Scientist: This site mixes aromatic side chains with acidic and basic ones. How can a binder cover the greasy parts without leaving charges buried and unpaired?

Colleague: That is the problem for this 68-residue minibinder against a tetratrico peptide repeat group 5 domain-containing protein from Halobacillus. All structures and binding effects here are computed, not measured.

Scientist: The target sequence is MRQIQVWLDEGEVEKARLEALDQLQHEEKSAVLNYLCAFSHDAQGMEREAIPFYEKAIEQGIQGDRRTQAYIQLGSSLRCTGKYQEAREVLEKGAREFPGNPAIQVFHAMALYNLEQSPEAVKQLLAVLGSHADSPWIKKYRKAICFYAGHLDQTW

The starting binder, our first baseline, is MSFVSPSAEKAAKKLIRQAEKHLSEKVKTEEGKKELREFIEDLKENPYTSEEVLILQILFQKVFVPPQ

In silico complex, binder last:
Amino acid sequence: MRQIQVWLDEGEVEKARLEALDQLQHEEKSAVLNYLCAFSHDAQGMEREAIPFYEKAIEQGIQGDRRTQAYIQLGSSLRCTGKYQEAREVLEKGAREFPGNPAIQVFHAMALYNLEQSPEAVKQLLAVLGSHADSPWIKKYRKAICFYAGHLDQTW
Amino acid sequence: MSFVSPSAEKAAKKLIRQAEKHLSEKVKTEEGKKELREFIEDLKENPYTSEEVLILQILFQKVFVPPQ
């Protein structure tokens, strides 16, 4: 597992993905391995394949920043593939577990927009802007947030 | 700049090369080229952490390299 993270940190995404798959054959109930497998699939453009691995990681009790990231990535992937109600549900669960996390709130707001709940989406975005603009979580996702702001109705 | 690690630099350079290759070989529309050039310039001008580069890698794959 530690080598998988080292490879991810260096941009060796394929090596990380192949090793995560190999280790999962021996530890299929590892939340961390499921998360690393999901993240590396996502980083190779295998977004739809990453979804079940994120779901397993969350179900198996992935913790800390990885749990927060799993909620954001899963919700974003569901939204980007047009599954807006599922995205809303996942992001609402993440928001209940991490009520102070502004990145979850931004991705939830985008799902609300896609579900034609724009007044609520705008309310949440203004709250984030007023209270959380300098958060490290907003910095981490800033480029994605800015890109999606111009492509809100696009699926991939 | 003081927050960039050797790993982050390595990862960013890999992503930049990947994005530049994609720009030259696969992107056909002027709007798509403009967006990808801006993505590449942002990577070159900003000292991203490894985690941030990984999030950008995911965004690149999702947005600029759509599934078949």

What does the mutation K62Q do in the binder's helix 3?

Colleague: It is predicted to be neutral, so the baseline stays. Lys62 forms a salt bridge with target Glu47 and hydrogen bonds to target Ser76 and Tyr148. Glutamine hydrogen bonds to Glu47 and Tyr148, suggesting the charge is dispensable here.

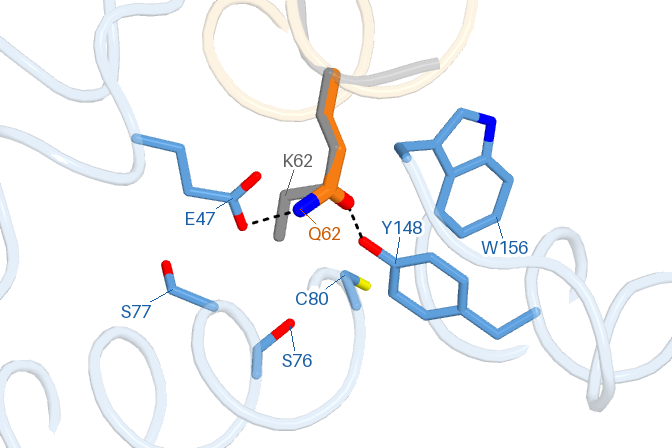
K62Q near target Glu47 and Tyr148, with the old side chain gray, the new one orange and target residues blue. Each close-up shows one of several predicted models, with close polar atoms joined by dashes; the text follows the consensus of the predictions, so the two can differ.

Scientist: And A11V, in helix 1?

Colleague: The candidate is predicted to be harmless, but is not kept. Valine extends alanine's contact with target Glu10 to Asp9 and Gly11. Binder Lys10 and Ser50 lose polar contacts nearby, perhaps cancelling the gain.

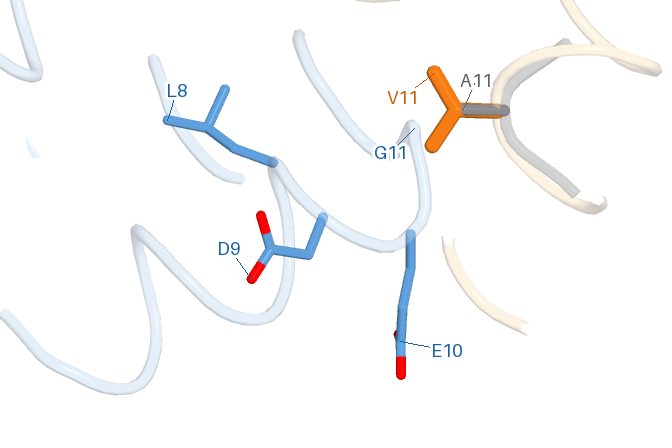
A11V beside target Asp9, Glu10 and Gly11.

Scientist: What about E51L, in helix 3?

Colleague: It is predicted to destabilize the complex severely. Glu51 pairs with target Lys140, which leucine cannot do, and no reliable binding arrangement emerges.

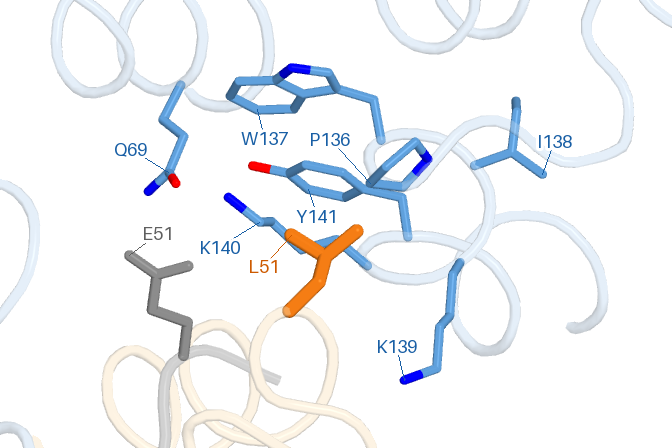
E51L overlaid on the earlier pose, near target Lys139 and Lys140.

Scientist: Suppose S50M comes with E51R?

Colleague: Together they are predicted to be very harmful, again without a trustworthy pose. Methionine cannot copy Ser50's hydrogen bond to the backbone of target Asp9, and arginine may repel target Lys140. Neither can be blamed alone.

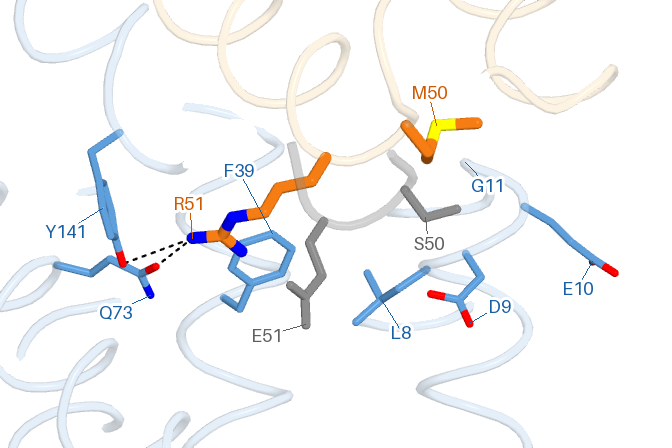
S50M and E51R with target Asp9, Phe39 and Tyr141.

Scientist: How do L56S and L59F fare in that helix?

Colleague: The pair is predicted to stabilize the complex greatly and becomes the baseline. Leu59 touches target Lys143, Ala144 and Phe147; phenylalanine keeps Ala144 and reaches Ser76, Phe107, Tyr141 and Tyr148, plausibly filling an aromatic pocket. Ser56 still meets target Lys143, which gains a salt bridge with binder Asp42. This candidate cannot divide the credit.

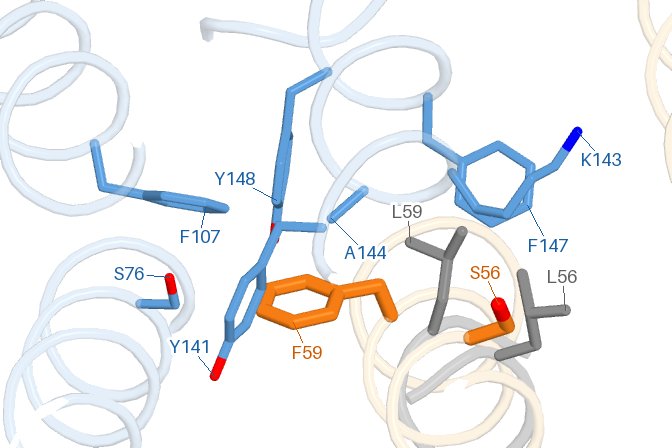
L56S and L59F among target Phe107, Tyr141, Lys143 and Tyr148.

Scientist: What happens with V63T, further along?

Colleague: It is predicted to be strongly deleterious. Val63 rests against target Phe147, Tyr148 and His151, and threonine loses His151. Their shapes are similar, so the likely cost is a hydroxyl against aromatic rings.

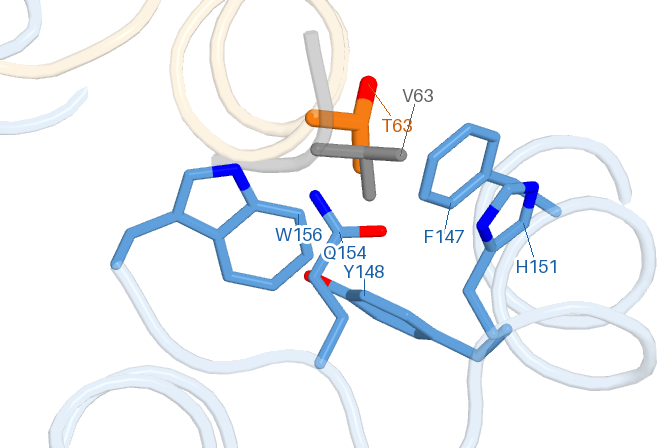
V63T near target Phe147, Tyr148 and His151.

Scientist: And its neighbor, with F64L?

Colleague: That mutation is predicted to be very harmful. Phe64 lies against target Phe147, while leucine finds no lasting contact. Hydrophobicity alone seems insufficient.

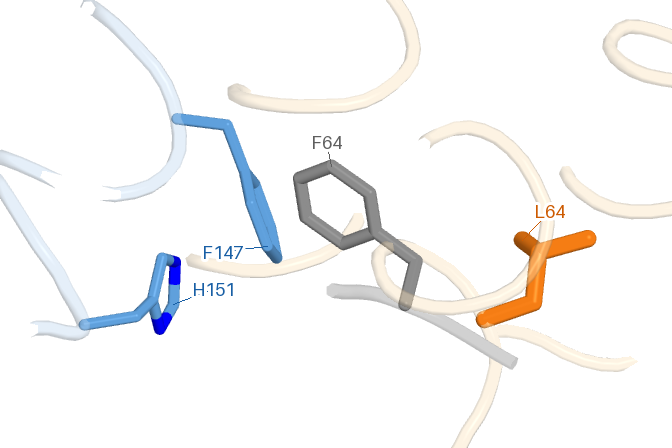
F64L with target Phe147 and His151.

Scientist: What does E35K do in helix 2?

Colleague: The charge reversal is predicted to be deleterious. Glu35 hydrogen bonds to target His151, whereas lysine only leans on it and Phe147. Binder Phe39 and Val63 also lose contact with that patch, which may contribute.

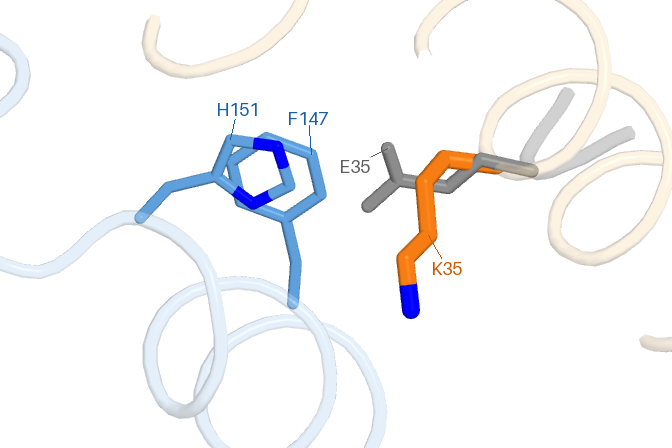
E35K beside target Phe147 and His151.

Scientist: How about F64A?

Colleague: Alanine is predicted to destabilize the complex sharply. Its methyl group cannot replace the ring against target Phe147, and binder Phe39 loses that partner too.

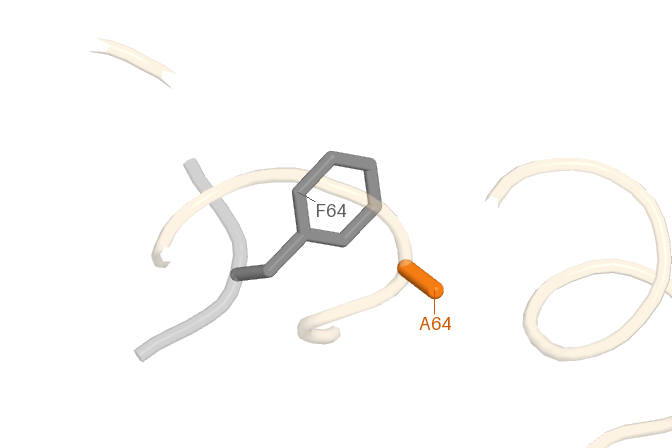
F64A, with the old binder overlaid on the new pose and no target residue close enough to draw.

Scientist: And P6G, in helix 1?

Colleague: It is predicted to be beneficial and joins the baseline. Neither residue touches the target consistently, so contacts do not explain this. Glycine might let the start of the helix relax.

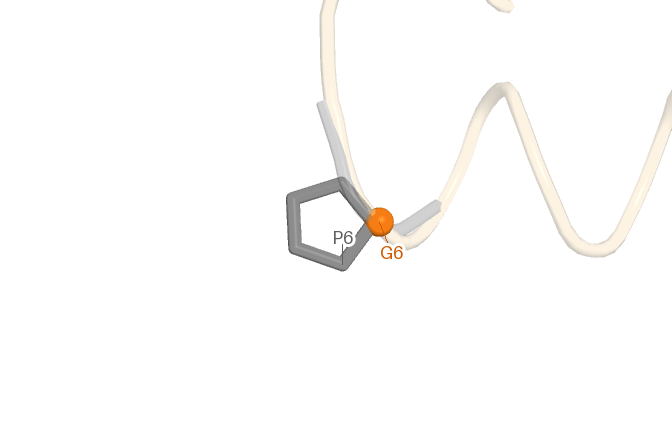
P6G, with no target residue close enough to draw.

Scientist: What of K14R in helix 1 with F39H in helix 2?

Colleague: This candidate is predicted to be harmful. Arginine retains Lys14's salt bridge with target Glu12 and adds a hydrogen bond to the backbone of target Glu10. Binder Phe39 touches target Lys143 and Phe147; histidine hydrogen bonds to the former but leaves the latter. Lost aromatic packing could be responsible, though neither mutation is isolated.

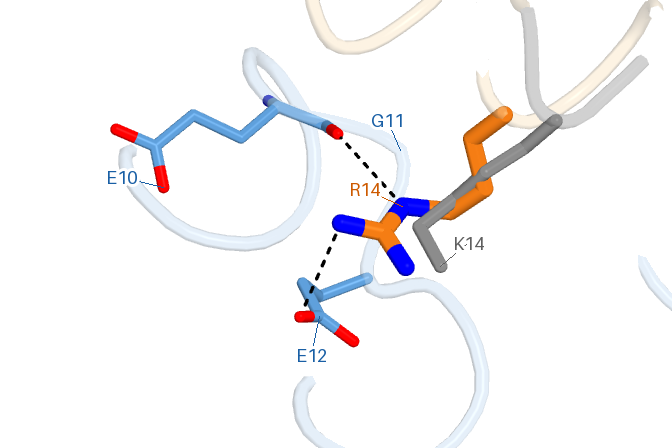
K14R near target Glu10, Gly11 and Glu12.

Scientist: What does L15V do in helix 1?

Colleague: It is predicted to be helpful, and is carried forward. Leu15 has no persistent target contact, but valine settles against target Glu10 and Gly11. Binder Gln18 and His22 gain contacts while Ser7, Lys10 and Lys14 lose some, suggesting that the helix repositions.

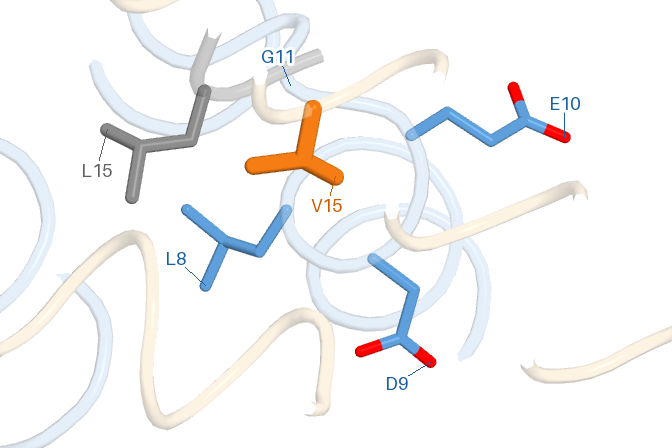
L15V near target Glu10 and Gly11, with the old binder overlaid on the new pose.

Scientist: And F64Y?

Colleague: Tyrosine is predicted to be highly deleterious. In this baseline, Phe64 contacts target Phe147 and His151, and tyrosine holds neither. Its hydroxyl may be hard to accommodate.

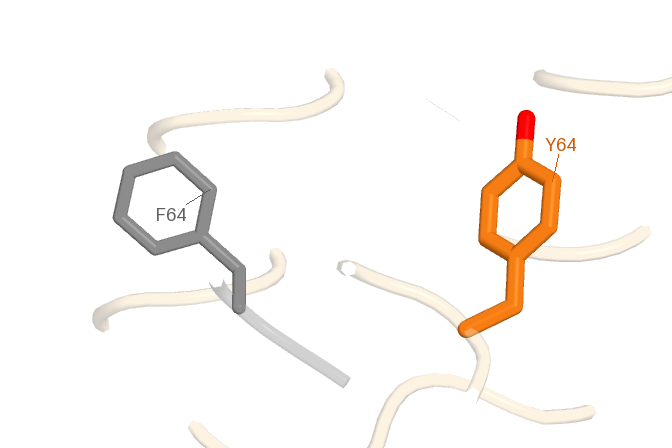
F64Y, with the old binder overlaid on the new pose and no target residue close enough to draw.

Scientist: What if S56T accompanies F64Y?

Colleague: The combination is predicted to destabilize the complex greatly. Threonine keeps serine's contact with target Lys143 and adds Phe147. Tyr64 now retains both of phenylalanine's partners and hydrogen bonds to target His151. Binder Tyr48 and Lys62 lose some packing, but the contacts poorly explain so large a penalty.

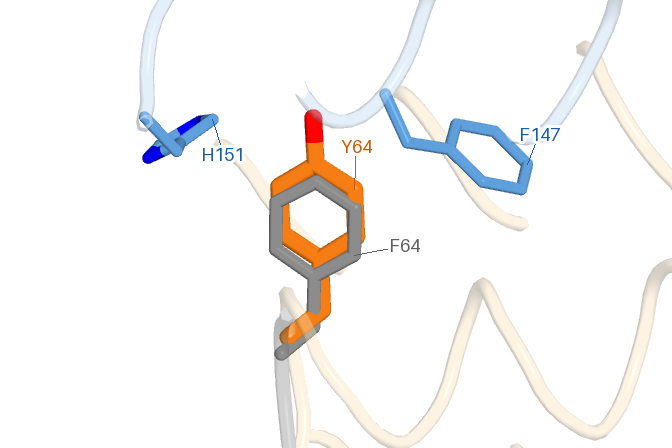
F64Y with target Phe147 and His151.

Scientist: And V63T with F64Y?

Colleague: They are predicted to be very harmful. Thr63 gives up target Tyr148 and His151, keeping only Phe147, and Tyr64 makes no stable contact. Both add hydroxyls where the target seems to prefer hydrocarbon.

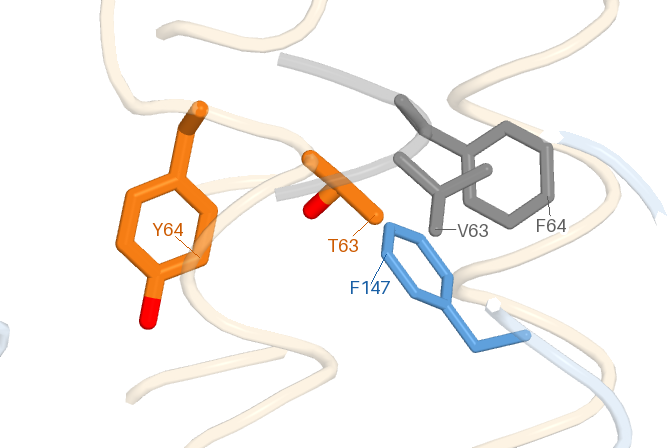
V63T and F64Y near target Phe147, with the old binder overlaid on the new pose.

Scientist: What about restoring leucine with S56L?

Colleague: The reversion is predicted to be strongly deleterious. Either residue touches target Lys143, but with leucine, binder Phe39 and Tyr48 lose their contacts there. Serine therefore matters in this baseline, probably by leaving room around that lysine.

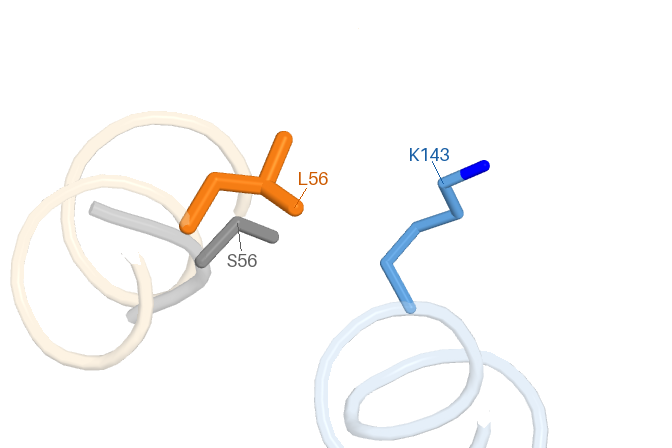
S56L beside target Lys143.

Scientist: And H22F, in helix 1?

Colleague: It is predicted to destabilize the complex severely. His22 sits against target Gln44, and phenylalanine keeps no regular contact. This polar edge may suit histidine better, though that hardly accounts for the size of the effect.

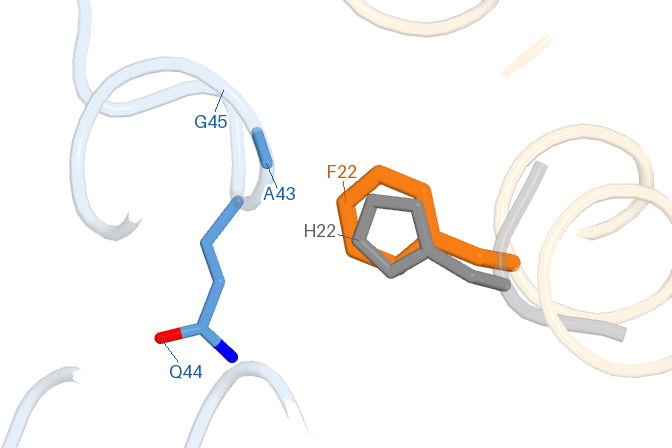
H22F near target Ala43, Gln44 and Gly45.

Scientist: Which design comes out best?

Colleague: The one carrying P6G, L15V, L56S and L59F. It is predicted to bind far better than the start, with a confidently modelled interface.

Its sequence is MSFVSGSAEKAAKKVIRQAEKHLSEKVKTEEGKKELREFIEDLKENPYTSEEVLISQIFFQKVFVPPQ

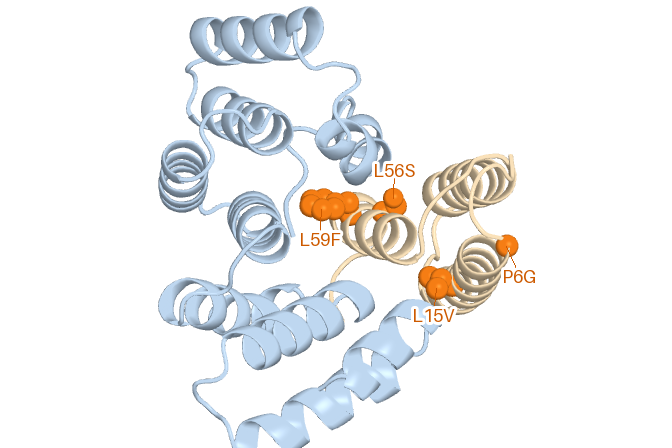
The final complex, with the target pale blue, the binder pale orange and the changed side chains as orange spheres.

Scientist: So what does this target want from a binder?

Colleague: The predictions favor a hydrophobic face on helix 3, bordered by polar partners. Binder Leu54, Ile55 and Ile58 cover target Phe39, binder Phe59 sits among the target's aromatics, and binder Val63 and Phe64 meet target Phe147 and His151. Around them, the predictions favor binder Glu51 opposite target Lys140, a small serine at 56 beside target Lys143, and Gly6, Val15 and His22 in helix 1. Binder position 62 accepts lysine or glutamine. They disfavor threonine at 63, leucine, alanine or tyrosine at 64, leucine at 56, lysine at 35, phenylalanine at 22 and loss of the acid at 51.